The target is a type II toxin-antitoxin system MqsR family toxin from Clostridium.

Target sequence: MIDEILKTLLKKVKELTLKKGVILANRDKNVEFLREYGLTDECVKEAILQLTPRNYRKGPEEDRDGYPGYVYVFKSNYLTEDVIYIKIRYNPPDELVFISFHKDNK

Starting nanobody (VHH), numbered sequentially rather than by an antibody scheme: EVQLVESGGGVVQPGGSLRLSCAASGFTVSKYFMQWYRQAAGIERELIAAIGFRGITYYVDSVKGRFTISRDNSENTMYLQMNSLRAEDTGLYYCAREVSLSRRIIFLVDFIWGQGTLVTVSS

A model of the two together, with the target as the first chain:
Amino acid sequence: MIDEILKTLLKKVKELTLKKGVILANRDKNVEFLREYGLTDECVKEAILQLTPRNYRKGPEEDRDGYPGYVYVFKSNYLTEDVIYIKIRYNPPDELVFISFHKDNK
Amino acid sequence: EVQLVESGGGVVQPGGSLRLSCAASGFTVSKYFMQWYRQAAGIERELIAAIGFRGITYYVDSVKGRFTISRDNSENTMYLQMNSLRAEDTGLYYCAREVSLSRRIIFLVDFIWGQGTLVTVSS
């Protein structure tokens, strides 16, 4: 059941990424991570396209700052030596923001 | 200057195969996200497959396992191998290259499109 919910969510996330692009929250951690690892927008999209339900860690949760939609956490192995912490907020049908996209500290 | 020319469309029986080509000029195919879309009559273009510059692919559920996106860098051409074709695969097929409108952390996309190639799966 959760696996089917995650498949549906990830299908929508990937379609929005491909059709419209990626909105990453303007946080220093996100910006510094992209700069430090030399990650282009194409790299970010590839990491998102690789996500499967096996990368799921947490959610749905309400956004702590009161924004509409639900928050989900994934961890990506797109980088061979480091894990990427990915947090999204999705508000159907088309509102998607990547709150976090940076090195996992844990 | 930048152009995409699709070819390989035609009439095919259900269960048959076709290979579509997207010949690119004015840019190097392997350096961009490239996508295939199709358009049935009266419907908006729908995404069917994409390939990233490192070769990561995406397929929508309706074509997964039947269609294969690929590219040949020596020919500067992207391909769509379509197997086990069905009547619902009938449509005008477009290749597309992303045009990045990105600003730092906002990665908006637009597209450069070919003219399309018609695939008809006759019952």
């Amino acid at each position: 059941m959760i696996d089917e919910i995650l498949k549906t969510l990830l299908k929508k996330v990937k379609e929005l990424t491909l059709k419209k692009g990626v909105i990453l929250a303007n946080r220093d951690k996100n910006v510094e991570f992209l700069r430090e690892y030399g990650l282009t927008d194409e790299c970010v999209k590839e990491a998102i396209l690789q996500l499967t339900p096996r990368n799921y860690r947490k959610g749905p949760e309400e956004d702590r700052d009161g924004y509409p939609g639900y928050v989900y956490v994934f961890k990506s192995n797109y980088l061979t030596e480091d894990v990427i912490y990915i947090k999204i907020r999705y508000n159907p049908p088309d509102e998607l923001v990547f709150i976090s996209f940076h090195k996992d500290n844990k | 200057e930048v152009q995409l020319v699709e070819s390989g469309g035609g009439v095919v029986q259900p269960g048959g195969s076709l290979r579509l080509s997207c010949a690119a000029s004015g840019f190097t195919v392997s350096k961009y996200f490239m996508q295939w879309y199709r358009q049935a009559a009266g419907i908006e273009r729908e995404l069917i497959a994409a390939i990233g510059f490192r070769g990561i692919t995406y397929y929508v559920d309706s074509v997964k396992g039947r269609f294969t996106i690929s590219r040949d860098n020596s020919e500067n051409t992207m391909y769509l191998q379509m197997n086990s074709l069905r009547a619902e695969d009938t449509g005008l097929y477009y290749c597309a290259r992303e045009v990045s409108l990105s600003r730092r952390i906002i990665f908006l996309v637009d597209f450069i499109w070919g003219q399309g190639t018609l695939v008809t799966v006759s019952s």

All structures and outcomes here are computed rather than measured, with each effect obtained by comparing predicted interfaces.

## Step 1: Ser102 to Phe

Substituting Ser102 to Phe in the binder's CDR3 decreases predicted affinity relative to the starting design, which serves as the first reference. The serine hydroxyl forms a hydrogen bond with Asp41 on a target helix. The variant cannot be placed reliably on the target, so its contacts are unknown, but a bulky ring with no hydrogen bond donor is probably a poor partner for a carboxylate. Ser102 is retained.

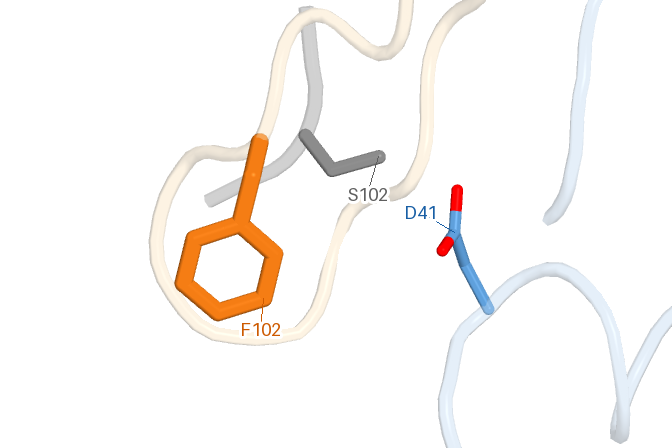
Binder Ser102 to Phe beside target Asp41, with the old side chain in gray, the new one in orange and the target residue in blue. Each close-up shows one of several predicted models, with close polar atoms joined by dashes; the text follows the consensus of the predictions, so the two can differ.

## Step 2: Tyr58 to Asp

In CDR2, Tyr58 to Asp is predicted to diminish binding. The tyrosine lies against target Lys14, Leu18 and Leu49, a helical surface with considerable nonpolar character. No dependable arrangement emerges for the variant. A short, charged aspartate presumably cannot cover the leucines as the ring does, even with a lysine nearby to complement its charge. The reference is unchanged.

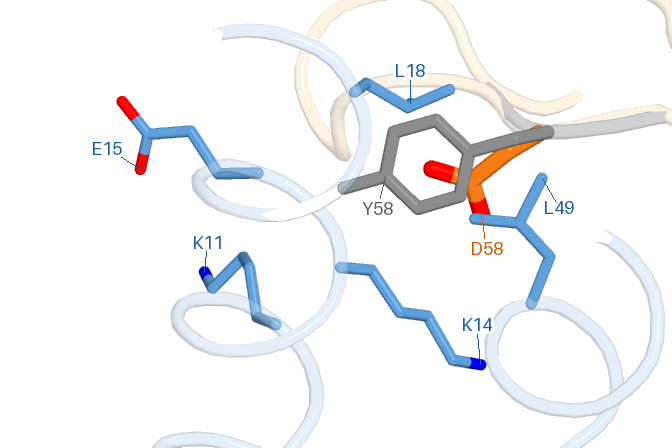
Binder Tyr58 to Asp, with target Lys11, Lys14, Glu15, Leu18 and Leu49.

## Step 3: Phe107 to Asp

With Phe107 to Asp in CDR3, predicted affinity decreases. Phe107 contacts target Val22, Asp41 and Val44, and its backbone forms a hydrogen bond with that of Val22. The modelled complex of the variant is uncertain, but the substitution plausibly removes hydrophobic cover from the valines while bringing a negative charge toward Asp41. Phe107 stays.

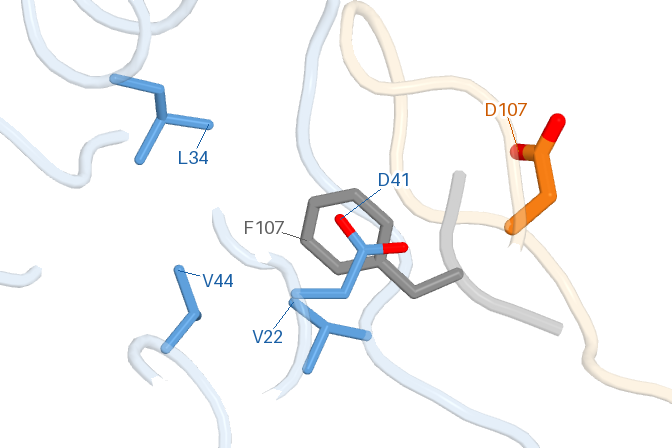
Binder Phe107 to Asp, with target Val22, Leu34, Asp41 and Val44.

## Step 4: Ile56 to Arg

The CDR2 substitution Ile56 to Arg is predicted to diminish binding sharply. Isoleucine rests against Glu46 and Gln50 on a target helix. Although arginine could in principle pair with the glutamate, the variant has no well-defined binding orientation. The site may need a compact, branched side chain more than an opposite charge, and the substitution is dropped.

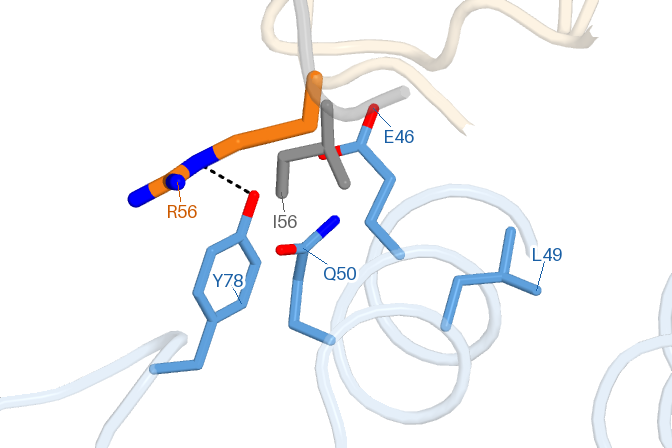
Binder Ile56 to Arg, with target Glu46, Leu49, Gln50 and Tyr78.

## Step 5: Gly52 to Thr

Changing Gly52 to Thr in CDR2 increases predicted affinity. Glycine only grazes target Glu46, whereas threonine sits against it and forms a hydrogen bond with it. Elsewhere, binder Phe33 loses contact with target Leu18 and Leu49, and the backbone of binder Phe53 loses its hydrogen bond to Glu46. Filling the gap with a small polar side chain appears to outweigh these losses. This variant becomes the reference.

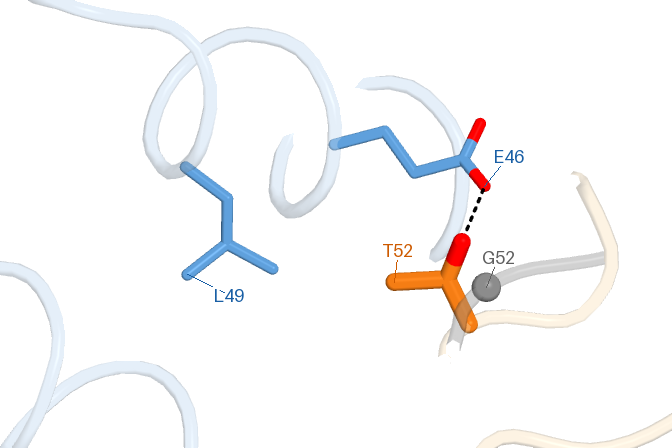
Binder Gly52 to Thr, with target Glu46 and Leu49.

## Step 6: Arg54 to Asn

Arg54 to Asn, also in CDR2, leaves predicted affinity about the same. In the reference, arginine lies against target Glu46 and engages it through a salt bridge and a backbone hydrogen bond. Asparagine keeps the contact and the backbone bond, and replaces the salt bridge with a side-chain hydrogen bond. A neutral donor thus seems to serve about as well as a positive charge. The reference keeps Arg54.

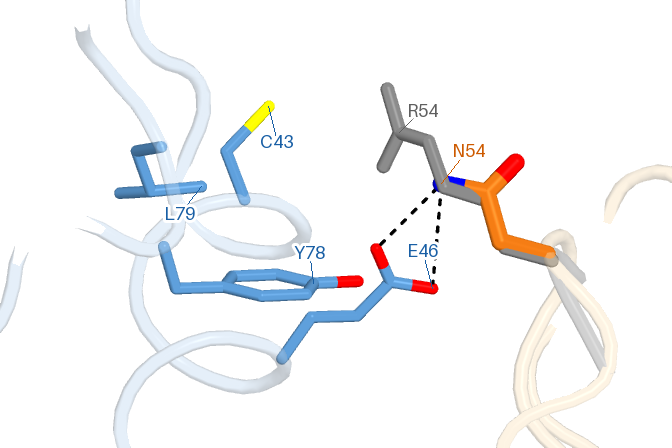
Binder Arg54 to Asn, with target Cys43, Glu46, Tyr78 and Leu79.

## Step 7: Phe33 to Leu

After Phe33 to Leu in CDR1, predicted affinity is essentially unchanged. The phenylalanine ring spans target Glu42, Lys45 and Glu46, while leucine contacts target Leu18 instead. The backbone hydrogen bond between binder Val109 and target Lys20 also disappears. The position apparently accepts either hydrophobic side chain, each finding its own patch of surface. Phe33 is retained.

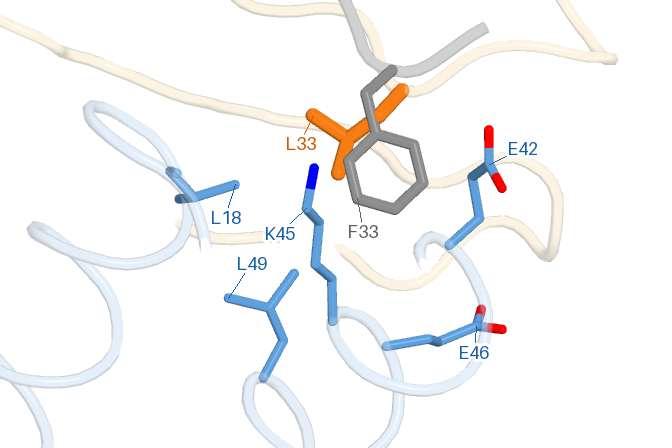
Binder Phe33 to Leu, with target Leu18, Glu42, Lys45, Glu46 and Leu49.

## Step 8: Ala50 to Trp

Ala50 to Trp in CDR2 produces a large decrease in predicted affinity. The alanine methyl group meets target Leu18, which several neighbouring binder residues also contact. The variant's position on the target is unresolved. A likely explanation is that an indole ring is too large for this crowded spot, despite being hydrophobic. Ala50 stays.

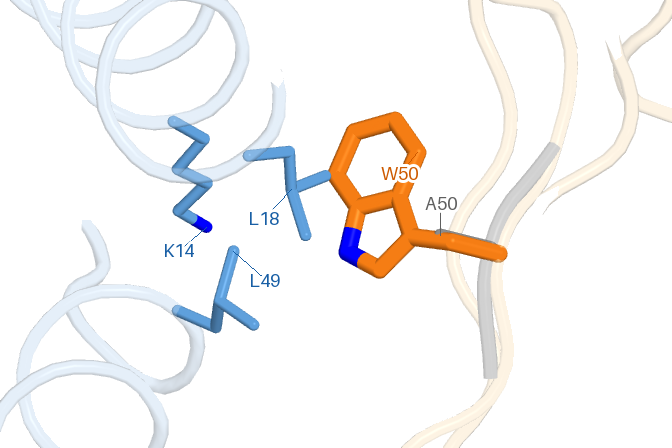
Binder Ala50 to Trp, with the variant superimposed on the reference pose and target Lys14, Leu18 and Leu49 shown.

## Step 9: Phe53 to Pro

Substituting Phe53 to Pro in CDR2 is predicted to boost binding. Phenylalanine contacts target Glu42 and Glu46, and proline keeps only the Glu42 contact. Meanwhile, binder Phe33 regains target Leu18 and gives up Glu46. These exchanges do not clearly explain the gain, although proline may hold the loop in a suitable shape by restricting its backbone. The new reference carries Thr52 and Pro53.

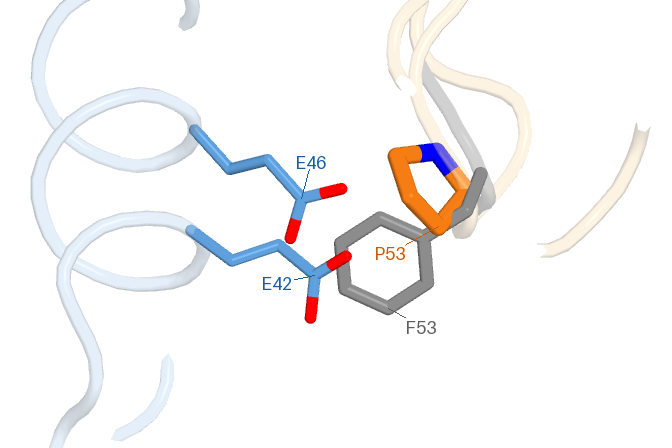
Binder Phe53 to Pro, with target Glu42 and Glu46.

## Step 10: Phe33 to Glu

With Phe33 to Glu in CDR1, predicted affinity decreases steeply. The ring in the reference touches target Leu18, Glu42 and Lys45. Glutamate forms a salt bridge with Lys45, but loses the Leu18 contact and puts its negative charge close to Glu42. Since leucine is tolerated in step 7, repulsion and the loss of hydrophobic character are likelier causes than the missing ring itself. The substitution is not carried forward.

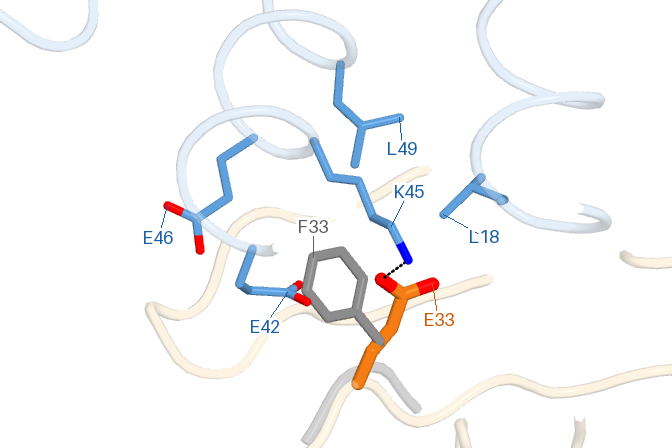
Binder Phe33 to Glu, with target Leu18, Glu42, Lys45, Glu46 and Leu49.

## Step 11: Glu98 to Trp

In CDR3, Glu98 to Trp is predicted to diminish binding greatly. Glu98 forms a salt bridge with Lys45 on a target helix, which tryptophan cannot reproduce. The variant's structure is too uncertain to assign new contacts, so the cost may come from the lost charge pair, the added bulk or both. Glu98 remains in the reference.

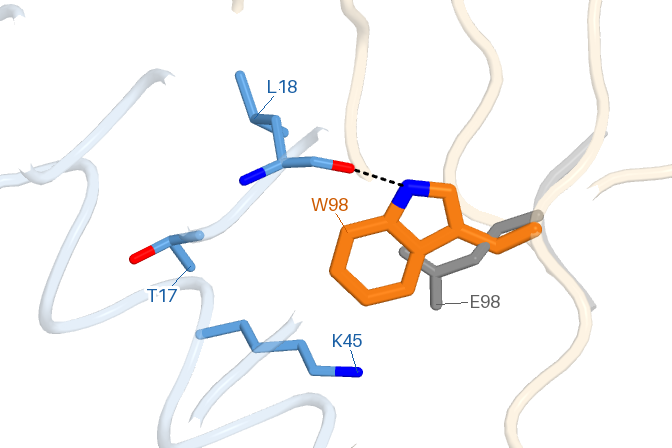
Binder Glu98 to Trp, with target Thr17, Leu18 and Lys45.

## Step 12: Ile105 to Trp

The CDR3 substitution Ile105 to Trp has no appreciable effect on predicted affinity. Both residues contact Leu24 and Asn26 in a target loop, and both form a main-chain hydrogen bond with the backbone of Leu24. That bond requires no particular side chain, which may explain why the larger residue makes so little difference. Ile105 is kept.

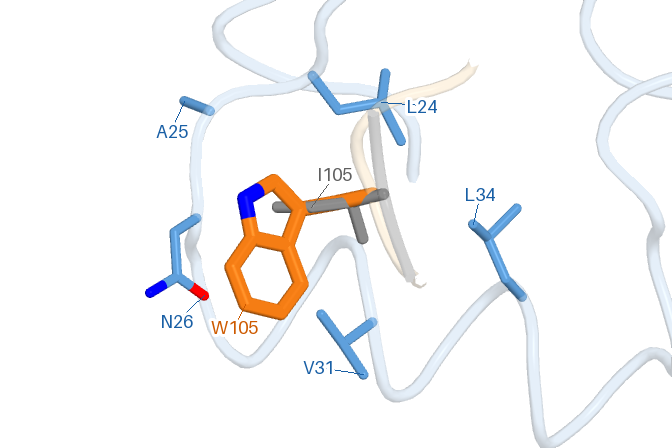
Binder Ile105 to Trp, with target Leu24, Ala25, Asn26, Val31 and Leu34.

## Step 13: Phe111 to Arg

On changing Phe111 to Arg in CDR3, predicted affinity holds roughly steady. Arginine preserves the contact that phenylalanine makes with target Lys19 and adds hydrogen bonds to the backbone of target Leu18 and Lys19. Binder Arg54 gains a hydrogen bond to target Tyr78, while binder Tyr58 loses its hydrogen bond and contact with target Glu15. The gains and losses may offset one another, and the reference retains Phe111.

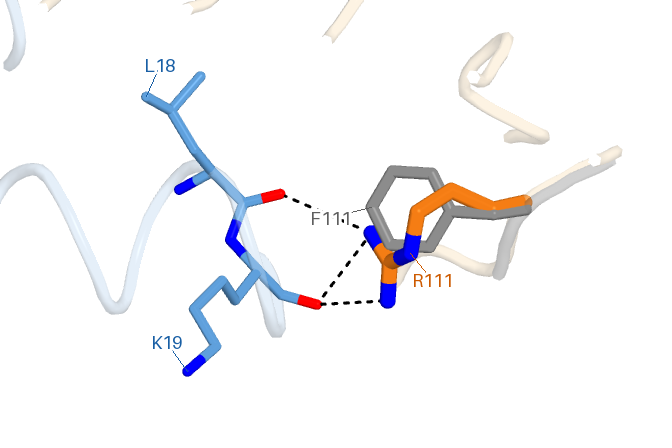
Binder Phe111 to Arg, with target Leu18 and Lys19.

## Step 14: Thr52 to Arg

Thr52 to Arg in CDR2 strongly decreases predicted affinity. Threonine fits against target Glu46 and hydrogen bonds to it, whereas the arginine variant yields no trustworthy complex. Taken with step 5, this suggests a space that glycine underfills and arginine overfills, regardless of its attraction to glutamate. Thr52 stays.

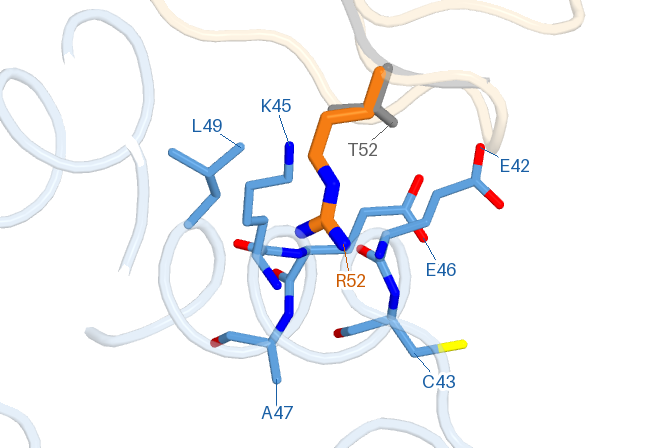
Binder Thr52 to Arg, with the variant superimposed on the reference pose and target Glu42, Cys43, Lys45, Glu46, Ala47 and Leu49 shown.

## Step 15: Arg54 to Tyr

Substituting Arg54 to Tyr in CDR2 is predicted to diminish binding. Tyrosine keeps the contact and backbone hydrogen bond with target Glu46, but lacks arginine's salt bridge to it and no longer reaches target Leu79. Binder Phe33 also separates from target Leu18, and binder Pro53 from target Glu42. Arginine and asparagine each make a polar side-chain interaction with Glu46, so its absence here may contribute to the decrease. Arg54 is retained.

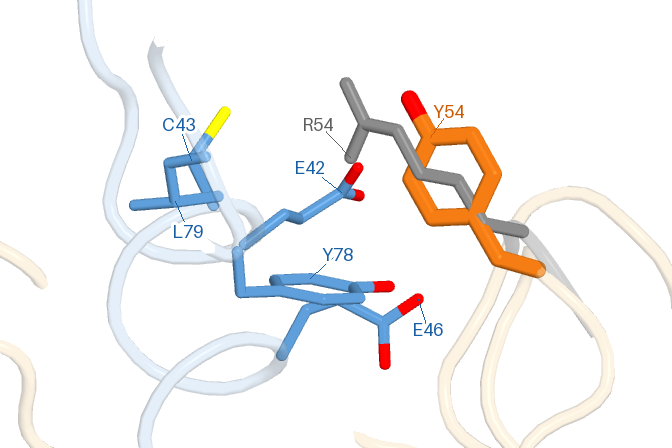
Binder Arg54 to Tyr, with target Glu42, Cys43, Glu46, Tyr78 and Leu79.

## Step 16: Phe111 to Ile

With Phe111 to Ile in CDR3, predicted affinity decreases by a wide margin. Phenylalanine lies along target Lys19, while isoleucine makes no consistent contact with the target. Binder Tyr58 again loses its interactions with target Glu15, but this also happens with the tolerated arginine in step 13. The more telling difference is probably that isoleucine is too short to reach Lys19. The reference is unchanged.

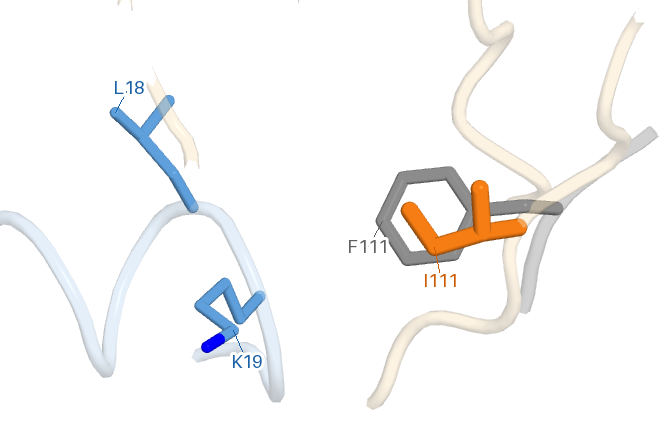
Binder Phe111 to Ile, with target Leu18 and Lys19.

## Step 17: Ile106 to Arg

Ile106 to Arg in CDR3 increases predicted affinity. Both residues make only marginal contact with Val22 and Ile23 in a target loop, and the backbone hydrogen bond between binder Val109 and target Lys20 is lost. The contacts therefore do not account for the gain. This variant becomes the reference.

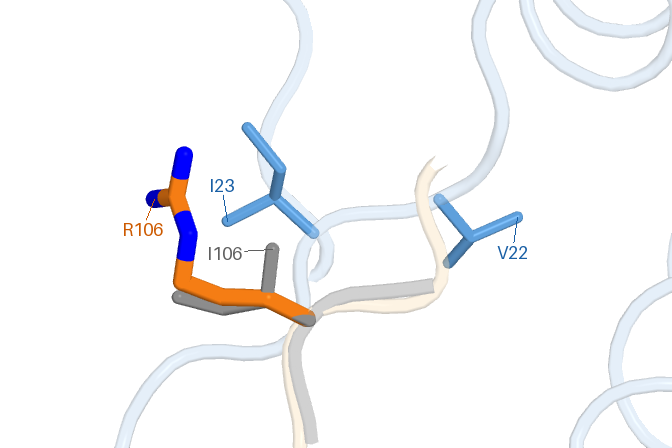
Binder Ile106 to Arg, with target Val22 and Ile23.

## Final design

The highest-ranked variant combines Gly52 to Thr, Phe53 to Pro and Ile106 to Arg. Its predicted affinity is far higher than that of the starting design, and its interface is modelled with confidence.

Final sequence: EVQLVESGGGVVQPGGSLRLSCAASGFTVSKYFMQWYRQAAGIERELIAAITPRGITYYVDSVKGRFTISRDNSENTMYLQMNSLRAEDTGLYYCAREVSLSRRIRFLVDFIWGQGTLVTVSS

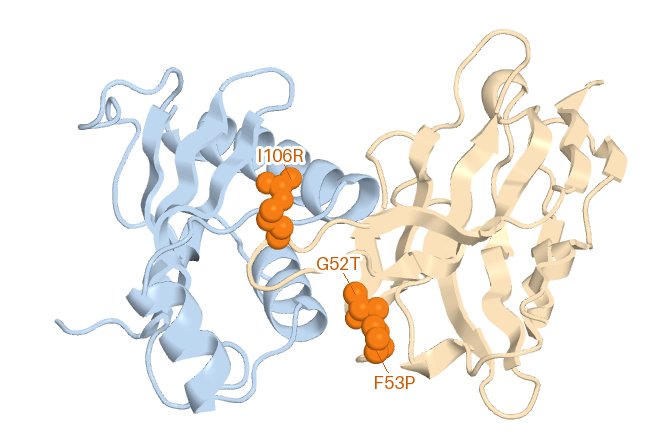
The whole final complex, with the target in pale blue, the binder in pale orange and the side chains of binder Thr52, Pro53 and Arg106 as orange spheres.

## What the predictions favor

Along the target helix bearing Asp41, Glu42, Lys45 and Glu46, the predictions favor polar partners of suitable size. Binder Ser100 and Ser102 hydrogen bond to Asp41, and binder Glu98 pairs with Lys45. Target Glu46 is best served by a small hydroxyl-bearing residue at binder position 52, arginine or asparagine at 54, and a compact hydrophobe at 56. Proline is preferred to phenylalanine at 53, possibly for loop shape.

Around target Leu18, the favored binder surface is largely nonpolar, with phenylalanine or leucine at 33, a small residue at 50 and tyrosine at 58. Position 111 appears to need a side chain that reaches target Lys19, as phenylalanine and arginine do. Binder Gln35, Leu47 and Asp61 also contact this helix, but are not varied.

Against the target loop, binder positions 105 and 107 supply backbone hydrogen bonds. Position 105 accepts isoleucine or tryptophan, while Phe107 covers a mostly hydrophobic patch. Arginine is favored over isoleucine at 106, for no evident structural reason.

The predictions disfavor acidic replacements at binder positions 33, 58 and 107, bulky aromatics at 50, 98 and 102, tyrosine at 54 and isoleucine at 111. They also weigh heavily against arginine at 52 and 56, suggesting that a charge complementary to the target helps only where the side chain also fits.